A leucine in a loop of the target, a nuclear transport factor 2 family protein from Flavobacterium, is the most distinctive residue of this site: all three CDRs of the starting nanobody close around it.

Target sequence: MKIIIKFRFPMSNTIPRTHQDVILQAEIELLKALTNNDKELLEKVIHEDIVYTNENGETFIGRNKLQINDMKVMNITFLEILEREINIFNNVAIVNTLEKRDGTFLGIAFKANYRVTRTWKFYGKRWLLIAASTVLI

Starting nanobody: QVQLQESGGGLVQPGGSLRLSCAASGDISNILAYGWYRQSPGKQRELVATILNDGRIFHVYSVKGRFTISRENAKNAWYLQMNSLKPEDTGVYYCHAVDRSLIPSWGQGTQVTVSS

The predicted pose of the binder on its target:
């Protein structure tokens, strides 16, 4: 089961697109790619030198080291955002979420809530994910 | 499919240590991951630690710094060193292996009891 974030956008009052809207869209694309196991999209939105710390405090450096590149290890089938805060610092955005995730780890079903911090950086044409950390709640 | 046998469980006082061993027999050439799970009475079986064939290690947060998983390739065995044991670590510990097709093998379980 998949939760689709539904938004309503007041078109008449939005003269320029806000940085928050751009980061929200990047977040939506990332989370959709995670739940659809879209490895090609993940490689386009995740910086090759990403720093990721998992719920156990284990740090992985490099996109090719992430569990999300190995579907047999980690497969997220459902993701719901319970809380989201976006803080933008010029060309860097820090997103904090409370997430409910369902999936499998090495074929074994799990359901868990996570506090997640993701760091995005603008690279001239697009925002790339450069860091993420997760805490099991 | 492989057959797994645990050993090393028992009764220990709080603060003590135990070392669990899992021995695998059969064809292990296709194994993706080697692990330990535990189940306390009235609770679901939970991951304790796992080590992948490429050396990546995962622990549940509650055992980080206290438990260490290791693998001895020459013996087709893996181990769980359990230090600073607490009463909440009490449960049945199962060794686990999963192949690249995600077909699991489980041991029969070994009881670990942390009590004074």
């Amino acid at each position: 089961m998949k939760i689709i974030i539904k938004f309503r956008f007041p078109m008449s009052n939005t003269i320029p697109r806000t940085h928050q809207d751009v980061i929200l869209q990047a977040e939506i694309e990332l989370l959709k790619a995670l739940t659809n196991n879209d490895k090609e999209l993940l490689e386009k939105v995740i910086h090759e030198d990403i720093v990721y710390t998992n719920e156990n405090g284990e740090t992985f450096i490099g996109r090719n080291k992430l569990q999300i590149n190995d579907m047999k290890v980690m497969n997220i089938t459902f993701l719901e955002i319970l809380e989201r805060e976006i803080n933008i610092f010029n060309n860097v955005a820090i997103v904090n979420t409370l997430e409910k995730r369902d999936g499998t780890f090495l074929g074994i079903a799990f359901k868990a809530n996570y506090r997640v911090t993701r760091t995005w950086k603008f690279y001239g044409k697009r925002w790339l994910l450069i860091a993420a950390s997760t805490v099991l709640i | 499919q492989v057959q797994l046998q645990e050993s090393g469980g028992g009764l220990v006082q709080p603060g003590g240590s135990l070392r669990l061993s899992c021995a695998a027999s059969g064809d292990i050439s296709n194994i993706l991951a080697y692990g330990w799970y535990r189940q306390s009475p009235g609770k679901q079986r939970e991951l304790v630690a796992t080590i992948l064939n490429d050396g990546r290690i995962f622990h549940v947060y509650s055992v980080k710094g206290r438990f260490t998983i290791s693998r001895e390739n020459a013996k087709n065995a893996w181990y769980l060193q359990m230090n600073s044991l607490k009463p909440e670590d009490t449960g049945v510990y199962y060794c686990h292996a999963v192949d690249r097709s995600l077909i699991p093998s489980w041991g029969q379980g070994t009881q670990v009891t942390v009590s004074s």

Every structure and binding outcome here is predicted, not measured. Numbering runs sequentially along each chain and follows no antibody scheme.

That leucine is target Leu106, flanked by Phe105 and Ile108, which meet the nanobody's framework. The binder also reaches target Lys72 and Val73 in another loop, and a patch of Asn56, Glu58, Phe60 and Gln67. All mutations are in the binder, and each mutant is made from and compared with the template, the best design so far.

## Mutant 1: positions 32 and 58

The first mutant is p.Leu32Tyr + p.Phe58Tyr. Leu32 in CDR1 rests on target Leu106, while Phe58 in CDR2 lies against target Phe60, Gln67 and Phe105 and makes a backbone hydrogen bond to Glu58. The predicted effect on binding is favorable, and this mutant becomes the template.

Tyr32 keeps Leu106, adds packing on target Lys72 and hydrogen-bonds to target Asp70. Tyr58 trades its backbone bond for packing on Glu58 and also reaches Val73. Elsewhere, binder Leu52 gains contact with Leu106, and Arg100 loses its backbone bond to Lys72. Tyrosine's ring and hydroxyl plausibly suit these partly polar surfaces, but neither mutation can be credited alone.

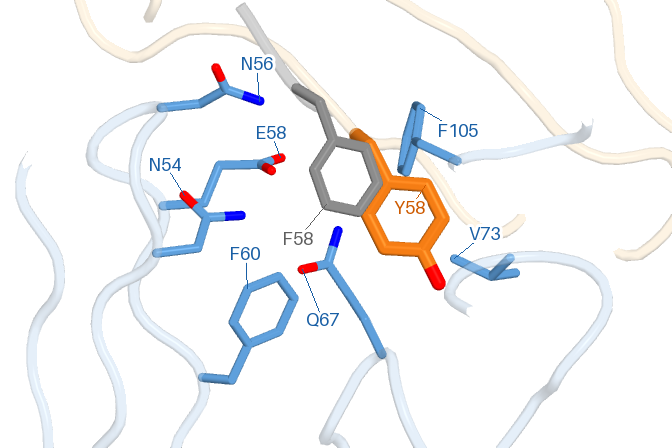
Close-up of p.Phe58Tyr near target Glu58, Phe60, Gln67, Val73 and Phe105, with the old side chain gray, the new one orange and target residues blue. Throughout, dashed lines are the polar contacts of just the one model drawn; a bond that most other predictions lack is treated as absent in the text.

## Mutant 2: position 50

In p.Thr50Ile, the residue replaced is a CDR2 threonine that touches target Phe105 and Leu106. Against the template, the mutation is predicted to leave a far poorer binder, and Thr50 stays.

No reliable binding arrangement emerges. Isoleucine looks suited to such nonpolar neighbors, but it is larger and lacks the hydroxyl, so it may not fit the available space.

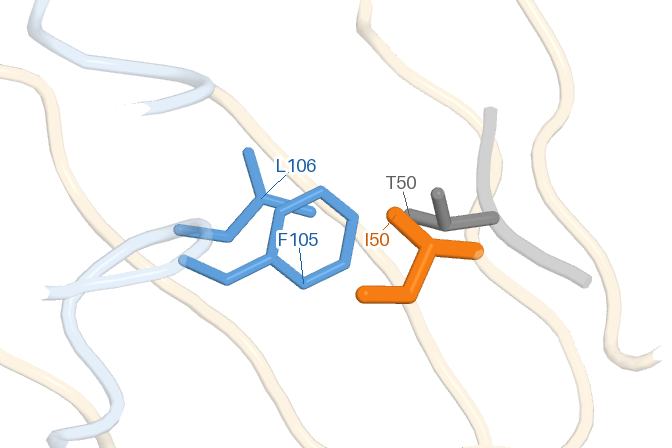
Position 50 in p.Thr50Ile, with target Phe105 and Leu106.

## Mutant 3: positions 32 and 58

Next, p.Tyr32Arg + p.Tyr58Ala replaces the tyrosine touching target Asp70, Lys72 and Leu106 and the one spread over the target's Phe60 patch. Put simply, the pair is expected to make the nanobody stick far less tightly, and it is dropped.

The binder settles in a different orientation, with Arg32 on target Phe105 and Ala58 on Ile108. Removing both rings probably takes away the surfaces that held it in place, though their separate roles remain unknown.

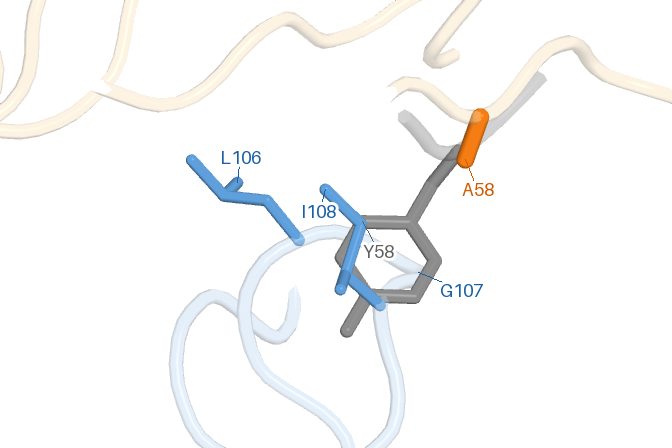
The p.Tyr58Ala site with target Leu106, Gly107 and Ile108, the old binder laid onto the new pose.

## Mutant 4: position 96

The mutation p.His96Phe alters a CDR3 residue that leans on target Ile108. The computed binding call is much weakened relative to the template, which keeps His96.

The complex cannot be modelled with confidence. Phenylalanine is somewhat larger and has no ring nitrogens for hydrogen bonding; either difference could matter here.

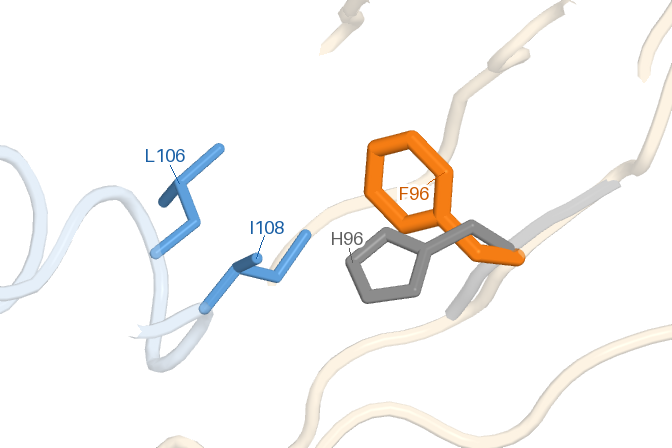
The p.His96Phe variant laid onto the earlier design's pose, beside target Leu106 and Ile108.

## Mutant 5: position 52

Leu52 in CDR2 sits against target Leu106, and p.Leu52Phe gives it an aromatic ring. This makes predicted binding far weaker, so the leucine remains.

There is no dependable pose to inspect. Both side chains are hydrophobic, which suggests that the size or flat shape of the ring is the difficulty.

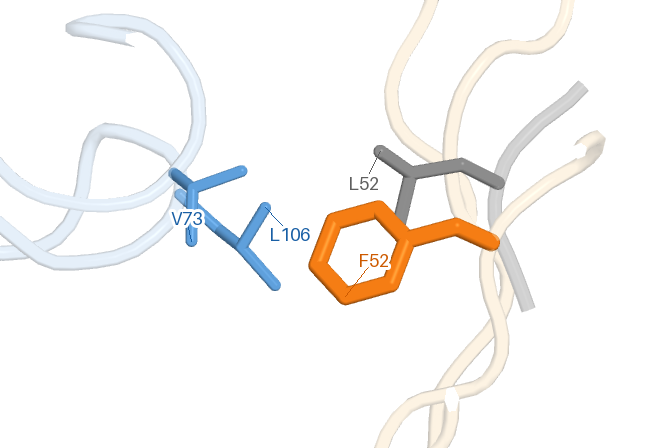
Close-up of p.Leu52Phe with target Val73 and Leu106.

## Mutant 6: position 33

With p.Ala33Val, two methyl groups are added to a CDR1 residue already touching target Leu106. The predicted effect is strongly unfavorable, and the template is unchanged.

The mutant finds no convincing placement on the target. When a side chain as short as alanine already reaches its partner, there is probably little room for branching.

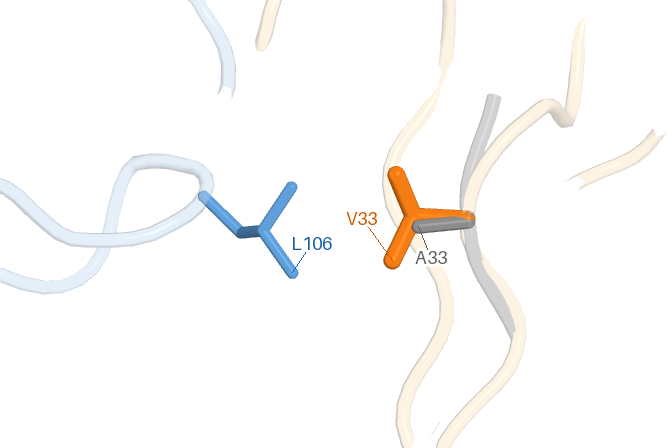
The p.Ala33Val variant superimposed on the earlier design's pose, next to target Leu106.

## Mutant 7: position 59

The mutation p.His59Lys changes a CDR2 residue that makes a backbone hydrogen bond to target Glu58. It is predicted to leave a poorer binder than the template and is not kept.

Lys59 makes a backbone bond to target Asn56 instead, and binder Tyr58 loses its packing on Glu58. No salt bridge forms with the glutamate, so the new charge seems to earn nothing to offset this local shift.

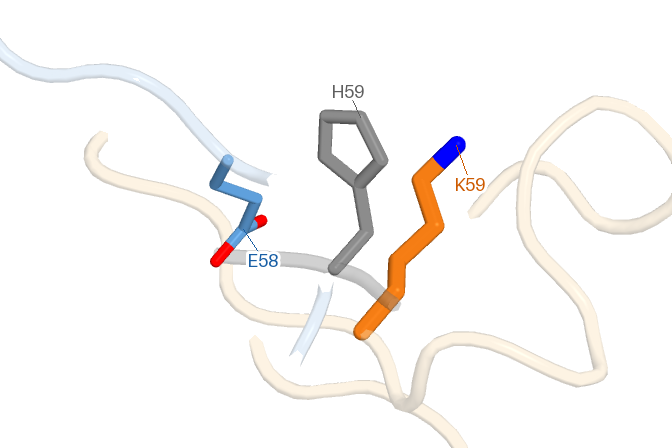
Close-up of p.His59Lys with target Glu58.

## Mutant 8: positions 52 and 57

In p.Leu52Asp + p.Ile57Val, both mutations fall in CDR2, where Leu52 contacts target Leu106 and Ile57 only grazes target Glu58. The modelled nanobody sticks much less tightly, and neither is carried forward.

No trustworthy complex results. Putting a carboxylate against a leucine is likely to be costly, and with Mutant 5 this suggests that position 52 needs both nonpolar character and the right shape. The valine may also contribute.

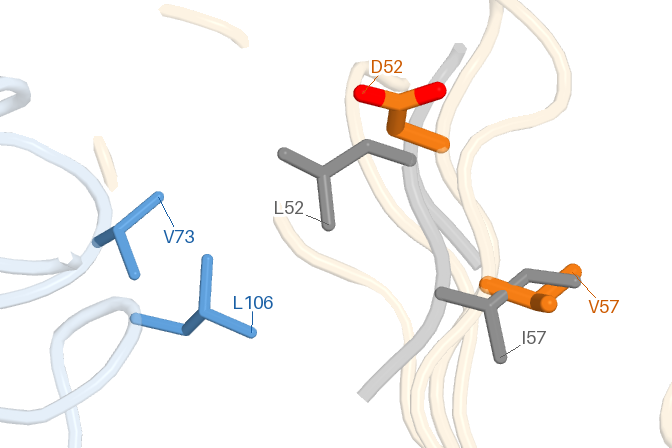
The p.Leu52Asp + p.Ile57Val variant laid onto the earlier design's pose, with target Val73 and Leu106.

## Mutant 9: position 103

The mutation p.Ile103Val shortens a CDR3 residue that has no lasting contact with the target. The computed binding call is improved, and this mutant takes over as the template.

Val103 makes no persistent contact either, so the contacts do not explain the gain.

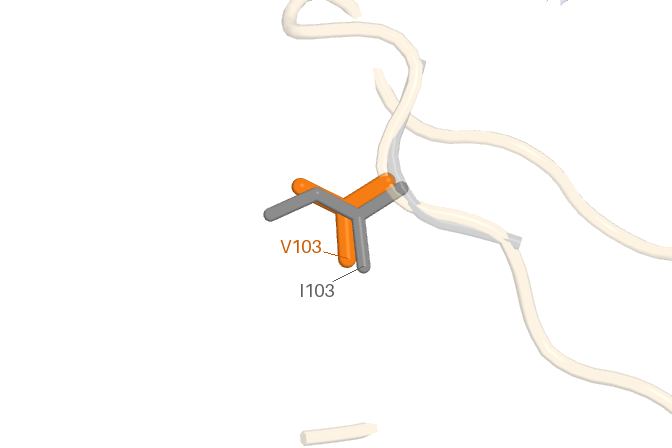
Close-up of p.Ile103Val, with no target residue near enough to be drawn.

## Mutant 10: position 100

Arg100 in CDR3 only brushes target Lys72, and p.Arg100Asp reverses its charge. The mutation makes predicted binding stronger and joins the template.

Asp100 forms a salt bridge with Lys72 and restores the backbone hydrogen bond lost in Mutant 1. The likely reason is electrostatic: an attracting pair replaces two neighboring positive charges.

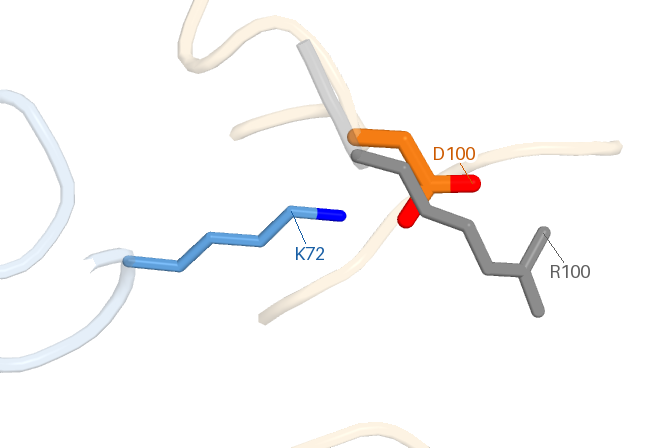
Close-up of p.Arg100Asp with target Lys72.

## Mutant 11: position 102

In p.Leu102Lys, a CDR3 leucine lying against target Lys72 becomes a lysine itself. The predicted effect on binding is highly unfavorable, so Leu102 is retained.

Lys102 makes only a glancing contact, with target Gly107. The disturbance reaches CDR1, where Tyr32 loses its hydrogen bond to Asp70 and both Tyr32 and Ala33 come away from Leu106. Leucine can nestle against the hydrocarbon stem of Lys72, whereas another lysine probably repels it.

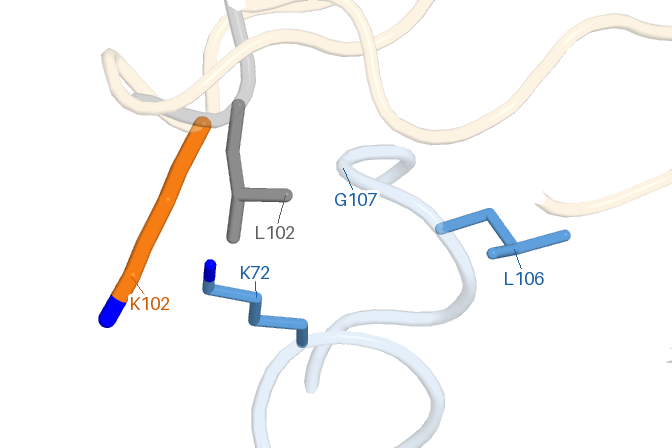
Close-up of p.Leu102Lys with target Lys72, Leu106 and Gly107.

## Mutant 12: positions 56 and 58

The pair p.Arg56Gly + p.Tyr58Phe lies in CDR2. In the current template, Arg56 forms a salt bridge with target Asp70, and Tyr58 covers target Glu58, Phe60, Gln67 and Val73. The mutant is predicted to be a much poorer binder and is set aside.

Gly56 has no stable contact, and binder Val60 leaves target Asn56. Phe58 keeps the tyrosine's partners and adds Phe105. Suspicion therefore falls on the lost salt bridge or glycine's flexibility, although the missing hydroxyl cannot be excluded.

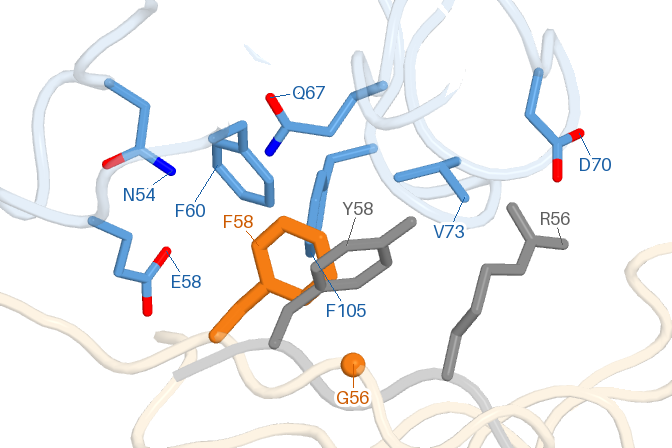
Close-up of p.Arg56Gly + p.Tyr58Phe with target Glu58, Phe60, Gln67, Asp70, Val73 and Phe105.

## Mutant 13: positions 29 and 34

The mutations p.Ser29Phe + p.Tyr34Ala affect CDR1 residues that do not consistently touch the target. Together they are expected to make the nanobody stick less tightly, and the template stands.

Neither new residue engages the target, yet binder Leu52 loses contact with Leu106. An indirect change in how the loops are supported is possible, but the contacts do not settle the cause.

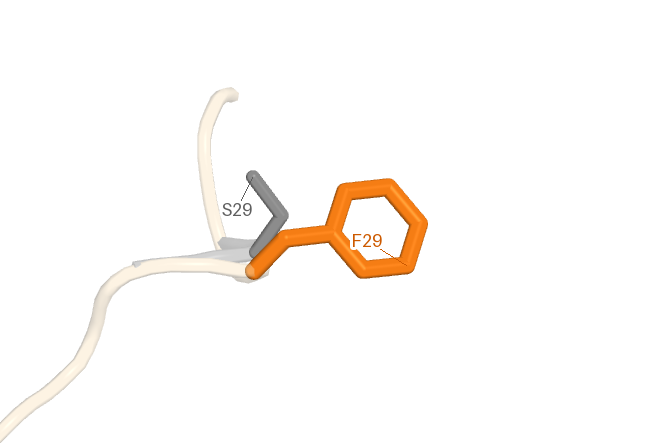
Close-up of p.Ser29Phe, with no target residue close enough to appear.

## Mutant 14: position 32

In p.Tyr32His, a smaller ring replaces the tyrosine that hydrogen-bonds to target Asp70 and lies on Lys72 and Leu106. The computed binding call is greatly weakened, and Tyr32 stays.

The binder's position becomes uncertain. Histidine may be too short to reach Asp70 while covering Leu106. Since arginine also appears in an unfavorable mutant, hydrogen-bonding ability alone seems insufficient here.

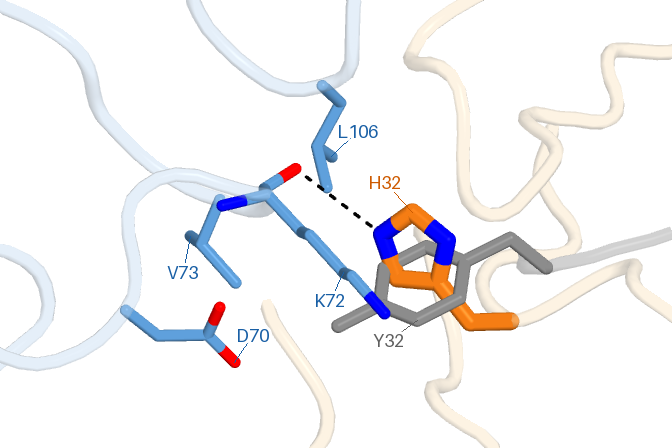
Close-up of p.Tyr32His with target Asp70, Lys72, Val73 and Leu106.

## Mutant 15: positions 58 and 100

In p.Tyr58His + p.Asp100Glu, the residues replaced are the tyrosine over target Glu58, Phe60, Gln67 and Val73 and the aspartate paired with target Lys72. The combination makes predicted binding far weaker and is not adopted.

His58 hydrogen-bonds to Glu58 and Gln67 and still packs on Phe60 and Gln67, but no longer reaches Val73. Glu100 keeps the salt bridge without the backbone bond. Either loss could be responsible, and the new hydrogen bonds apparently do not compensate.

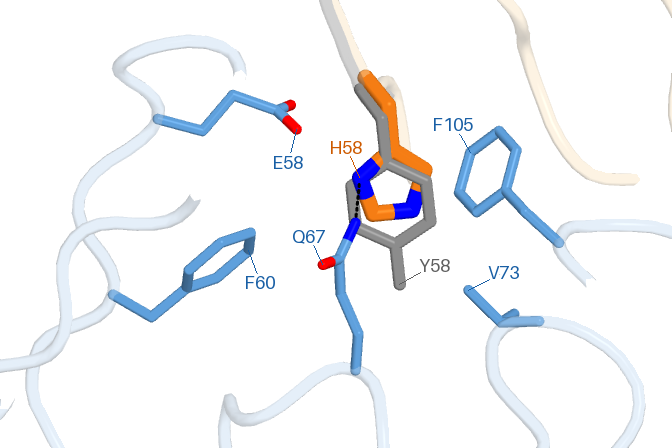
Close-up of p.Tyr58His with target Glu58, Phe60, Gln67, Val73 and Phe105.

## The resulting design

The best design is Mutant 10, carrying p.Leu32Tyr + p.Phe58Tyr + p.Arg100Asp + p.Ile103Val. It is predicted to bind far better than the starting nanobody, with a confidently modelled interface.

Final sequence: QVQLQESGGGLVQPGGSLRLSCAASGDISNIYAYGWYRQSPGKQRELVATILNDGRIYHVYSVKGRFTISRENAKNAWYLQMNSLKPEDTGVYYCHAVDDSLVPSWGQGTQVTVSS

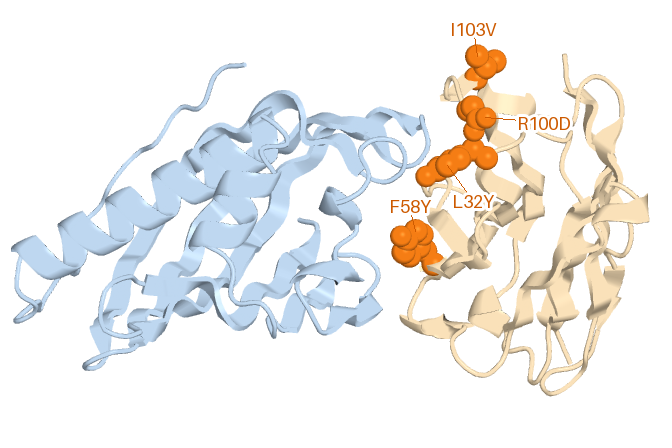
The whole final complex, with the target pale blue, the binder pale orange and side chains that differ from the start as orange spheres.

## What this target wants

The predictions favor a snug, largely nonpolar cradle for target Leu106, built from binder Tyr32, Ala33, Thr50, Leu52 and Val98. Binder Leu47 meets target Phe105, while Tyr37, His96 and Trp106 meet Ile108. Extra bulk at positions 33, 50, 52 or 96 is disfavored, even when hydrophobic.

Around the target's Asp70 and Lys72, they favor complementary chemistry: tyrosine at 32 and arginine at 56 for the aspartate, and a short acid at 100 and leucine at 102 for the lysine. Positive charges beside Lys72 are best avoided.

Over the target's Phe60 patch, the favored design has a broad aromatic residue at 58, with binder His59 and Tyr61 making backbone hydrogen bonds to Glu58 and Asn56. The support for Tyr58 and Arg56 comes only from paired mutations, and valine at 103 is favored for reasons the contacts do not reveal.